# Shaping a minibinder against a Gyd domain protein

The target is a Gyd domain protein from Halobacteriales, possibly one domain of a longer chain: MQTWVALVEVVDGEFQDLQELASLWGDINIELEEVDAELQETYALLGRYDFLVVFEAPDRESVFEVSLAAERHGLDMDSMEGVPIEDFGGLVGE

The starting design is a 76-residue minibinder: SNNLARFAEPWNSPRHPDYQALLVRAEKGWLVVVQRLPGDDDDDPEDELEAVVMAPASMTIDQLEAVAEAIIAALA

Here is the predicted structure of the unmutated complex.
């Protein structure tokens, strides 16, 4: 399992209240579990993107399936694997 | 936790102005999210997600900006 981060844009649909958002992400999380992924965190953003999400997935095939799940809900998801800072030679140390 | 990202601070690289970083405070620490911005002549006008680095909660904003610049320098 590896940590993935996605920037998400709503491309179809509108959100009117917190119940709609909770229901959307709840449905998406169920679909993620079907492809061995797990939604960890969701953040609403101000600006170009509408959400930032953190999820766990075992491989890139599962990440592709996560993107398809988002697309079915009118979301465009651009995902990237999160890399621990120590993999950059401790640029800013502890 | 379902929160508005209060610390998604955009930071533009002074040495590489076509790159921007978002500094996001997440539950387990910081996310340094690096994007390449579209150019004026770019046939692809969308931002491109280039890298995500996970950093400890103990880092300061100044340290995170230094991390962002180092990531961008490696990409540029």
């Amino acid at each position: 399992m590896q940590t993935w981060v996605a920037l998400v844009e709503v491309v179809d649909g509108e959100f009117q209240d917190l119940q709609e958002l909770a229901s959307l992400w709840g449905d998406i999380n169920i679909e993620l579990e079907e492809v061995d992924a797990e939604l960890q965190e969701t953040y609403a953003l101000l600006g170009r993107y509408d959400f930032l999400v953190v999820f766990e997935a075992p491989d890139r095939e599962s990440v592709f399936e996560v993107s398809l799940a988002a697309e079915r809900h009118g979301l465009d998801m651009d995902s990237m694997e999160g890399v621990p800072i120590e993999d950059f030679g401790g640029l800013v140390g502890e | 936790s379902n929160n508005l990202a209060r610390f998604a601070e955009p930071w533009n690289s002074p040495r590489h102005p076509d790159y921007q970083a978002l500094l996001v405070r997440a539950e387990k620490g910081w996310l340094v999210v690096v994007q390449r911005l579209p150019g004026d002549d770019d046939d692809d006008p969308e931002d491109e997600l280039e890298a995500v680095v996970m950093a400890p909660a103990s880092m300061t904003i100044d340290q995170l900006e230094a991390v962002a610049e180092a990531i961008i320098a490696a990409l540029a």

The site spans the target's β-sheet and neighbouring loops and helices. Binder strand 5 lies along target Asp78 to Ile85, the binder's helix meets target Ile85, Phe88 and Leu91, and its N-terminus touches target Thr42 and Tyr43.

Structures and outcomes here are computed rather than measured, each effect reflecting how a predictive model rates the interface. Every trial makes replacements in the best binder so far, called the parent.

## The sheet face and flanking loops

Problem: What follows from p.Glu27Trp in a binder loop, together with p.Leu31Met in strand 4?

Solution: The pair underperforms in silico, and the parent stays. Binder Glu27 has a backbone hydrogen bond to target Glu41, despite their like charges. Tryptophan removes both the bond and the charge pairing, settling against target Gln40 and Glu56, while binder residue 31 shifts from target Val5 to Thr3. Either rearrangement could outweigh any relief from repulsion.

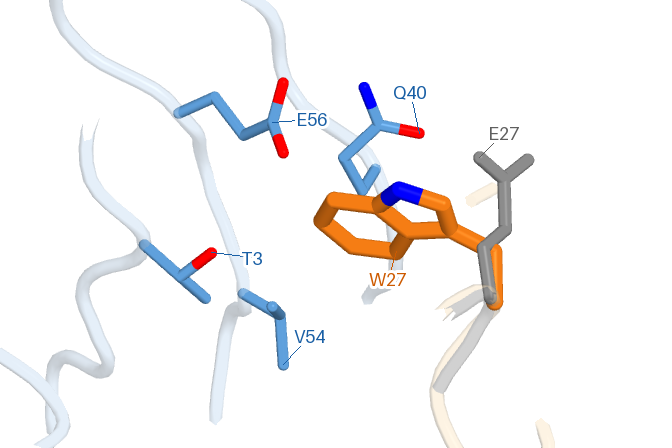
The p.Glu27Trp replacement, with the old binder laid onto the new pose, shows the old side chain in gray, the new in orange, and target Thr3, Gln40, Val54 and Glu56 in blue. These views use one predicted model apiece and draw its polar contacts as dashes; the description keeps to bonds found in a majority of the models.

Problem: How does the binder respond to two loop replacements, p.Asn3Leu and p.Asp47Pro?

Solution: Together they are predicted to stabilize the complex, and both are carried forward. Binder Asn3 touches target Tyr43 and bonds to the Thr42 backbone; leucine instead nestles among target Leu21, Thr42, Ala44 and Phe51, a largely nonpolar patch suited to a hydrocarbon side chain. Binder Arg6 also gains a backbone hydrogen bond with target Ala44. Proline gives up aspartate's salt bridge to target Arg48 but still rests against it. Neither replacement can take the credit alone.

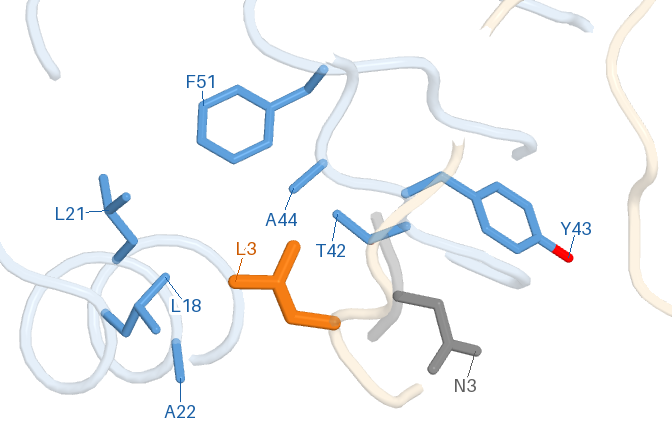
With the old binder laid onto the new pose, p.Asn3Leu appears among target Leu21, Thr42, Ala44 and Phe51.

## The strands along the target's sheet

Problem: What happens with p.Leu49Phe in strand 5 and p.Ala74Gly in the helix?

Solution: This trial underperforms the parent in silico and is set aside. Phenylalanine keeps leucine's contacts with target Asp78, Ser79 and Met80 and adds Leu7. Binder position 74 has no lasting contact either way, but binder Ala70 loses target Leu91. The ring may fit awkwardly, or glycine may loosen the helix.

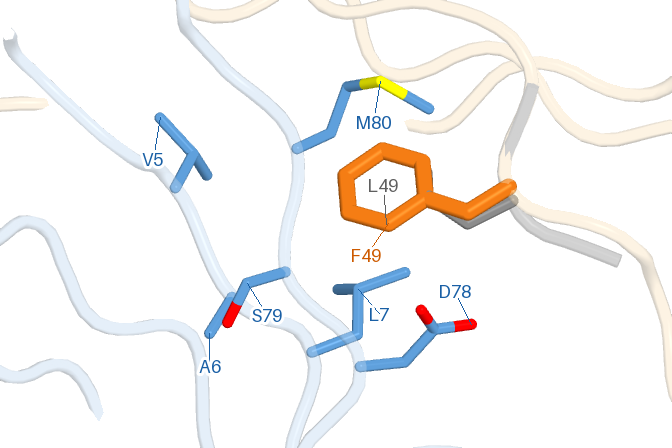
The p.Leu49Phe replacement is shown with target Leu7, Asp78, Ser79 and Met80.

Problem: Suppose p.Ser1His at the N-terminus accompanies p.Val53Leu in strand 5. What then?

Solution: The combination is predicted to destabilize the complex greatly, so the parent stands. Binder Ser1 only grazes target Leu39, Gln40 and Thr42, and histidine finds no regular partner. Binder Val53 lies against target Ile85 and Phe88, whereas leucine meets Val83 instead. β-branched residues such as valine suit strands, so losing that shape may matter, although the histidine could contribute too.

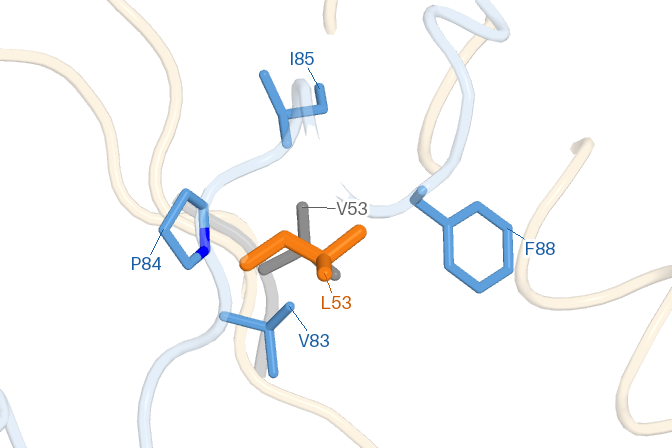
Target Val83, Pro84, Ile85 and Phe88 are drawn around p.Val53Leu.

Problem: What does p.Arg6Ala, in strand 1, do on its own?

Solution: It outperforms the parent in silico by a wide margin and is carried forward. Alanine keeps the contact with target Tyr43 and the backbone hydrogen bond with Ala44, but loses the one with Leu46. Elsewhere, binder Leu22 gains target Tyr49, binder Glu27 loses its bond to target Glu41, and binder Val53 leaves target Phe88. These contacts do not explain so large a gain. Perhaps a long, charged side chain is costly to accommodate where the backbones pair.

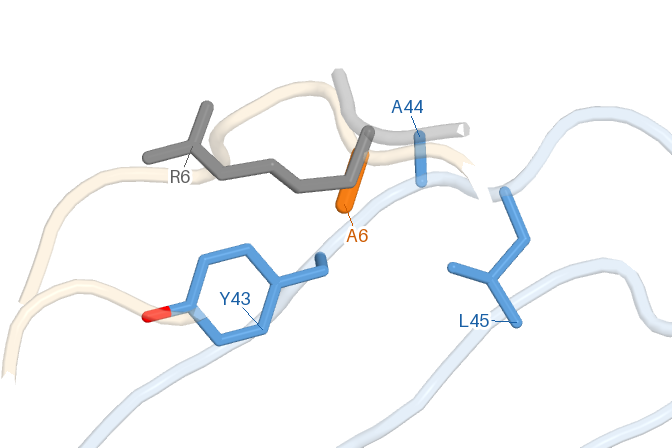
The p.Arg6Ala replacement sits beside target Tyr43, Ala44 and Leu45.

Problem: How do p.Ala26Phe in strand 3 and p.Leu49Gly in strand 5 fare together?

Solution: They are predicted to destabilize the complex severely, and neither is kept. Binder residue 26 touches target Tyr43 before and after. Glycine at 49 exchanges leucine's packing against target Asp78, Ser79 and Met80 for a backbone hydrogen bond to Asp78. Lost packing and a more flexible strand are plausible causes, as is crowding by the new ring.

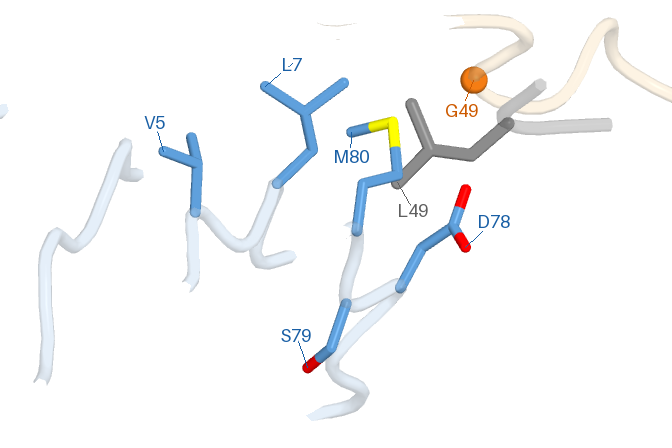
The p.Leu49Gly replacement is seen with target Val5, Leu7, Asp78, Ser79 and Met80.

## The helix and the nonpolar patches

Problem: What comes of p.Ala74Tyr, near the end of the binder's helix?

Solution: Predicted stability is about the same, and the parent remains. Alanine brushes target Phe88, and tyrosine brushes target Leu91 just as lightly, suggesting a position on the rim of the interface.

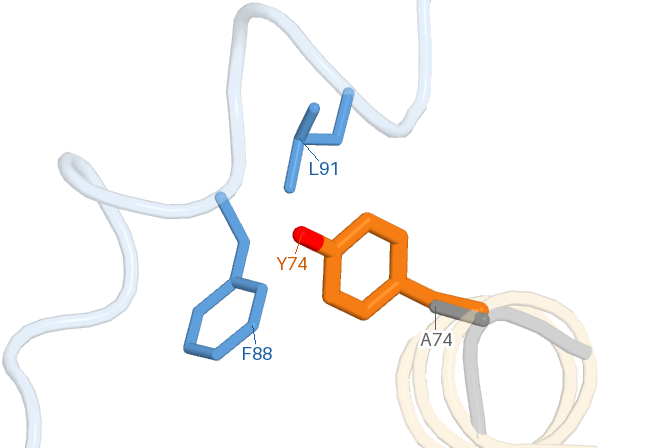
Target Phe88 and Leu91 accompany p.Ala74Tyr.

Problem: What is the effect of two aromatic replacements, p.Leu3Phe in the N-terminal loop and p.Leu31Tyr in strand 4?

Solution: The design underperforms in silico and is dropped. Phenylalanine reaches target Leu18 and Trp25 while letting go of Ala22 and Tyr43. Tyrosine retains target Val5 and Leu52, adds Val54 and hydrogen-bonds to Glu41, which also gains a salt bridge with binder Lys28. The added contacts do not account for the decline; one or both rings may be too bulky.

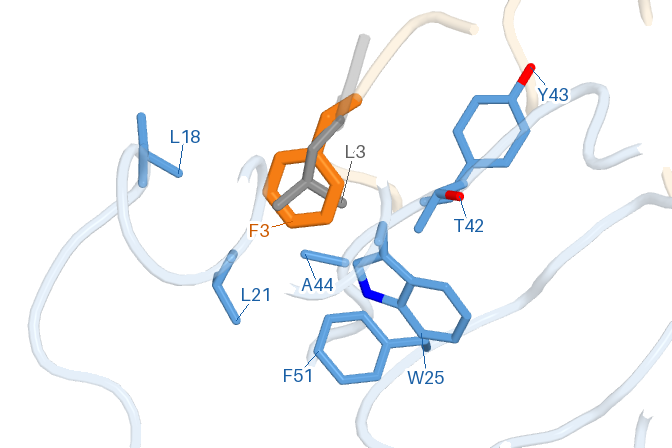
The p.Leu3Phe replacement is shown among target Leu18, Leu21, Trp25 and Phe51.

Problem: How does the complex respond to p.Ile71Ala in the binder's helix?

Solution: It shows essentially no computed change, so the parent is retained. Alanine still reaches target Phe88, as isoleucine does, and binder Val53 regains contact with that ring. The larger side chain seems dispensable here.

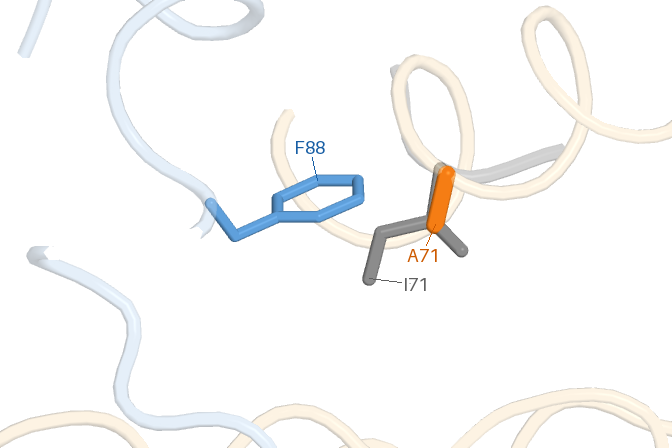
The p.Ile71Ala replacement appears next to target Phe88.

Problem: What about p.Val52Glu in strand 5 with p.Ile71Tyr in the helix?

Solution: This pair underperforms drastically in silico and is discarded. The binder cannot be placed reliably, so its new contacts are unknown. In the parent, binder Val52 sits against target Val5, Met80 and Gly82 and bonds to the Val83 backbone. Burying a carboxylate there would probably be costly, though tyrosine might also crowd target Phe88.

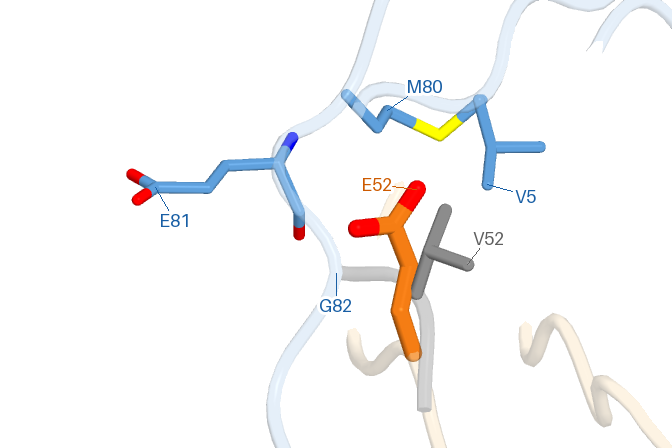
The p.Val52Glu replacement is drawn with target Val5, Met80, Glu81 and Gly82.

## Strand 5 and its neighbours

Problem: What does p.Leu49Trp do as a lone replacement in strand 5?

Solution: It is predicted to destabilize the complex strongly, and leucine stays. Tryptophan keeps target Asp78 and Met80, leaves Ser79, spreads onto Val5, Ala6 and Leu7, and hydrogen-bonds to Asp78. Meanwhile binder Val52 loses target Met80, and binder Gln35 loses target Tyr49. The large indole appears to make its contacts at the expense of other binder residues.

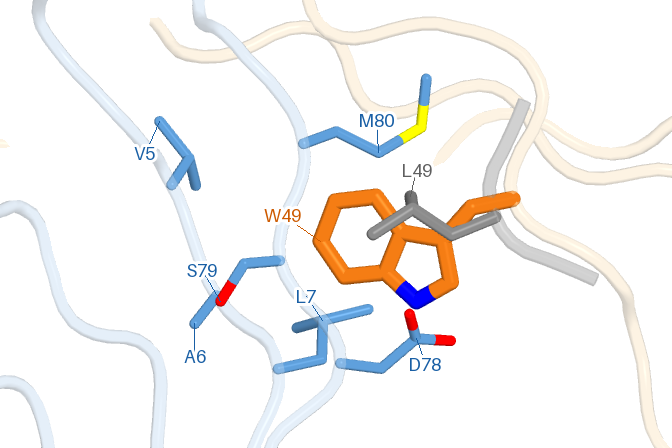
Target Val5, Ala6, Leu7, Asp78 and Met80 surround p.Leu49Trp.

Problem: Where do p.Tyr19Trp in strand 3 and p.Ala74Tyr in the helix leave the design?

Solution: It is roughly level with the parent in silico, and neither is adopted. Binder position 19 has no persistent target partner with either ring. Tyrosine at 74 now rests on target Leu91, where alanine only skims Phe88, yet this brings no evident benefit.

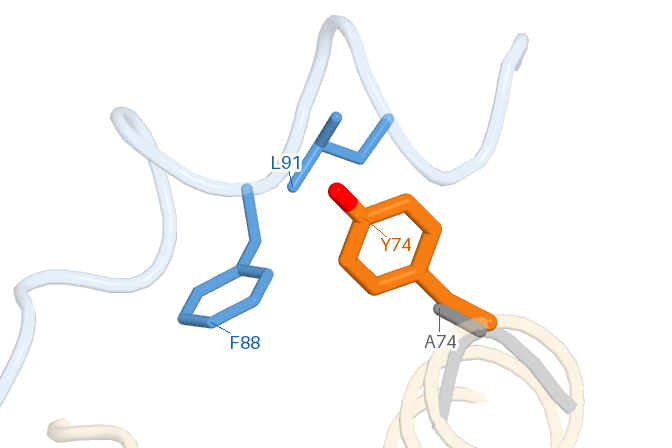
The p.Ala74Tyr replacement is pictured with target Phe88 and Leu91.

Problem: What results from p.Met54Leu in strand 5 combined with p.Ile71Ala in the helix?

Solution: Modelled stability hardly moves, leaving the parent in place. Leucine loses methionine's contact with target Pro84 but keeps Thr3, Gly82 and Val83, along with the backbone hydrogen bonds to Val83 and Ile85. Alanine again touches target Phe88. Backbone pairing may matter more at 54 than the exact nonpolar side chain.

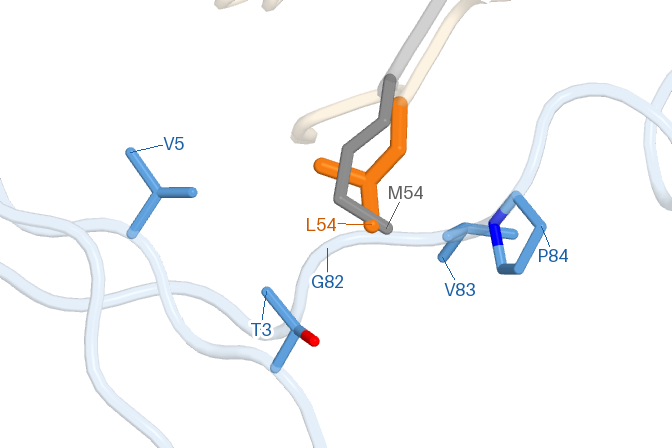
The p.Met54Leu replacement lies near target Thr3, Gly82, Val83 and Pro84.

Problem: How does strand 5 take p.Leu49Ile?

Solution: The variant performs much like the parent in silico and does not displace it. Isoleucine holds target Asp78 and Met80 and trades Ser79 for Leu7. Alongside the glycine, phenylalanine and tryptophan trials, this suggests that the position prefers a medium-sized aliphatic side chain.

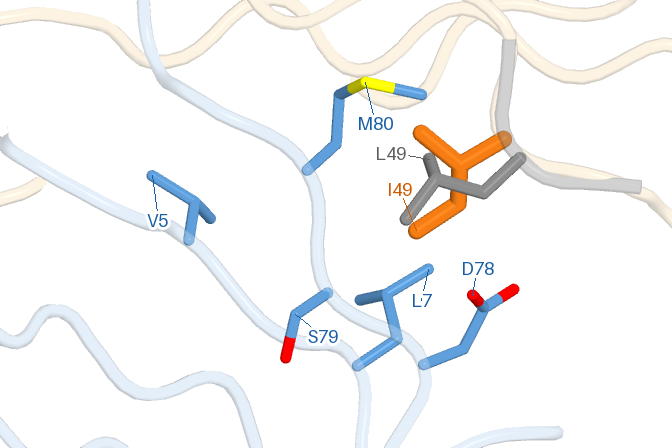
The p.Leu49Ile replacement is displayed with target Leu7, Asp78, Ser79 and Met80.

Problem: What happens when p.Val53Ile in strand 5 joins p.Ile71Met in the helix?

Solution: The predicted effect is neutral, and the parent continues. Isoleucine keeps valine's contact with target Ile85 and adds Val83 and Phe88, while methionine preserves position 71's contact with target Phe88. The contrast with the leucine trial fits a preference for β-branching at 53, though neither trial isolates that position.

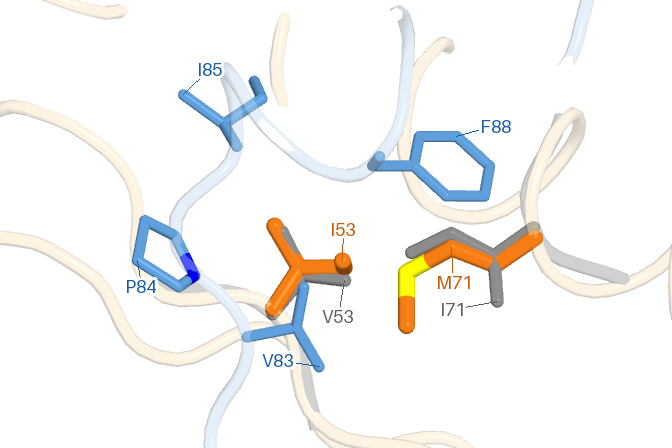
Both p.Val53Ile and p.Ile71Met are shown with target Val83, Pro84, Ile85 and Phe88.

## The helix surface and the N-terminal loop

Problem: What does a positive charge in the helix, p.Ala73Arg, change?

Solution: Computed stability is practically unchanged, and the parent keeps alanine. Neither side chain engages the target consistently, so the charge presumably has little to act on.

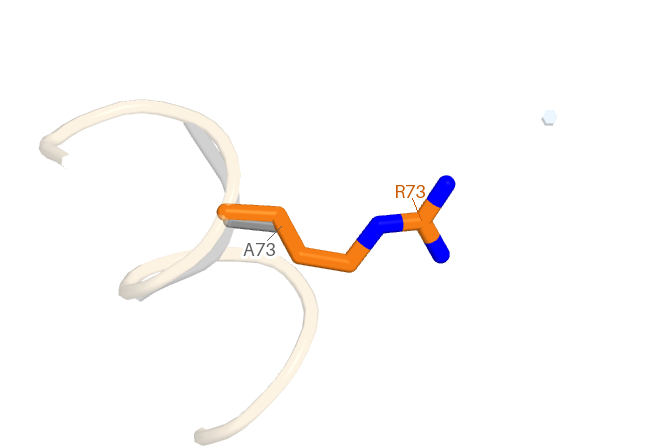
The p.Ala73Arg replacement is shown with no target residue near enough to draw.

Problem: How does p.Leu3Val fare in the N-terminal loop?

Solution: It about matches the parent in silico, and leucine is retained. Valine keeps target Thr42 and Ala44 but no longer reaches Leu21, Ala22, Tyr43 or Phe51. Filling that whole patch therefore seems unnecessary, a caution against attributing the earlier gain to leucine's reach.

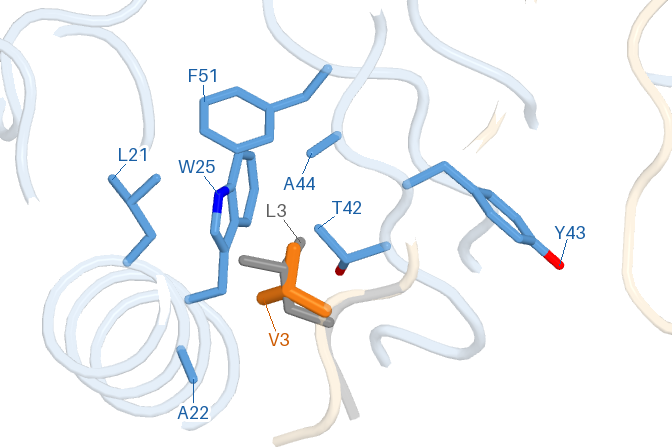
The p.Leu3Val replacement appears with target Leu21, Thr42, Ala44 and Phe51.

## The whole interface

The best design comes from the fifth trial and carries p.Asn3Leu, p.Arg6Ala and p.Asp47Pro. It far outperforms the starting design in silico, and its interface is predicted with confidence.

Its sequence is: SNLLAAFAEPWNSPRHPDYQALLVRAEKGWLVVVQRLPGDDDDDPEPELEAVVMAPASMTIDQLEAVAEAIIAALA

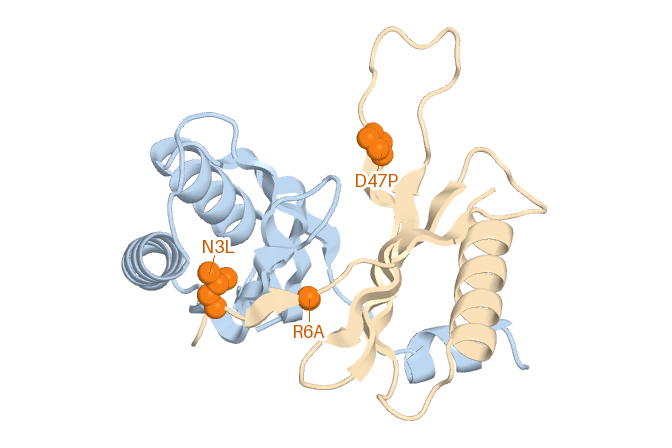
The whole complex shows the target in pale blue and the binder in pale orange, with side chains that differ from the start as orange spheres.

The predictions favor a binder that pairs backbones with this target in two places: binder Leu4 and Ala6 with target Thr42 and Ala44, and binder Val52 and Met54 with target Val83 and Ile85. The clearest preference is for small alanine over arginine at binder position 6. Leucine or valine serves at 3, and proline at 47 is favored at least in company with Leu3.

Along binder strand 5, the predictions favor moderate nonpolar side chains: leucine or isoleucine at 49, valine at 52, valine or isoleucine at 53, and methionine or leucine at 54. These cover the target surface around Val5, Met80 and Ile85. Leucine remains the best-supported choice at binder position 31. Position 71 accepts alanine or methionine, and the replacements tried at 19, 73 and 74 make little difference.

The predictions argue most directly against arginine at 6 and tryptophan at 49. Paired trials also cast doubt on glycine or phenylalanine at 49, glutamate at 52, leucine at 53 and aromatic rings at 3, 26, 27 or 31. Overall, they favor compact side chains around the paired backbones over larger ones that merely touch more of the target.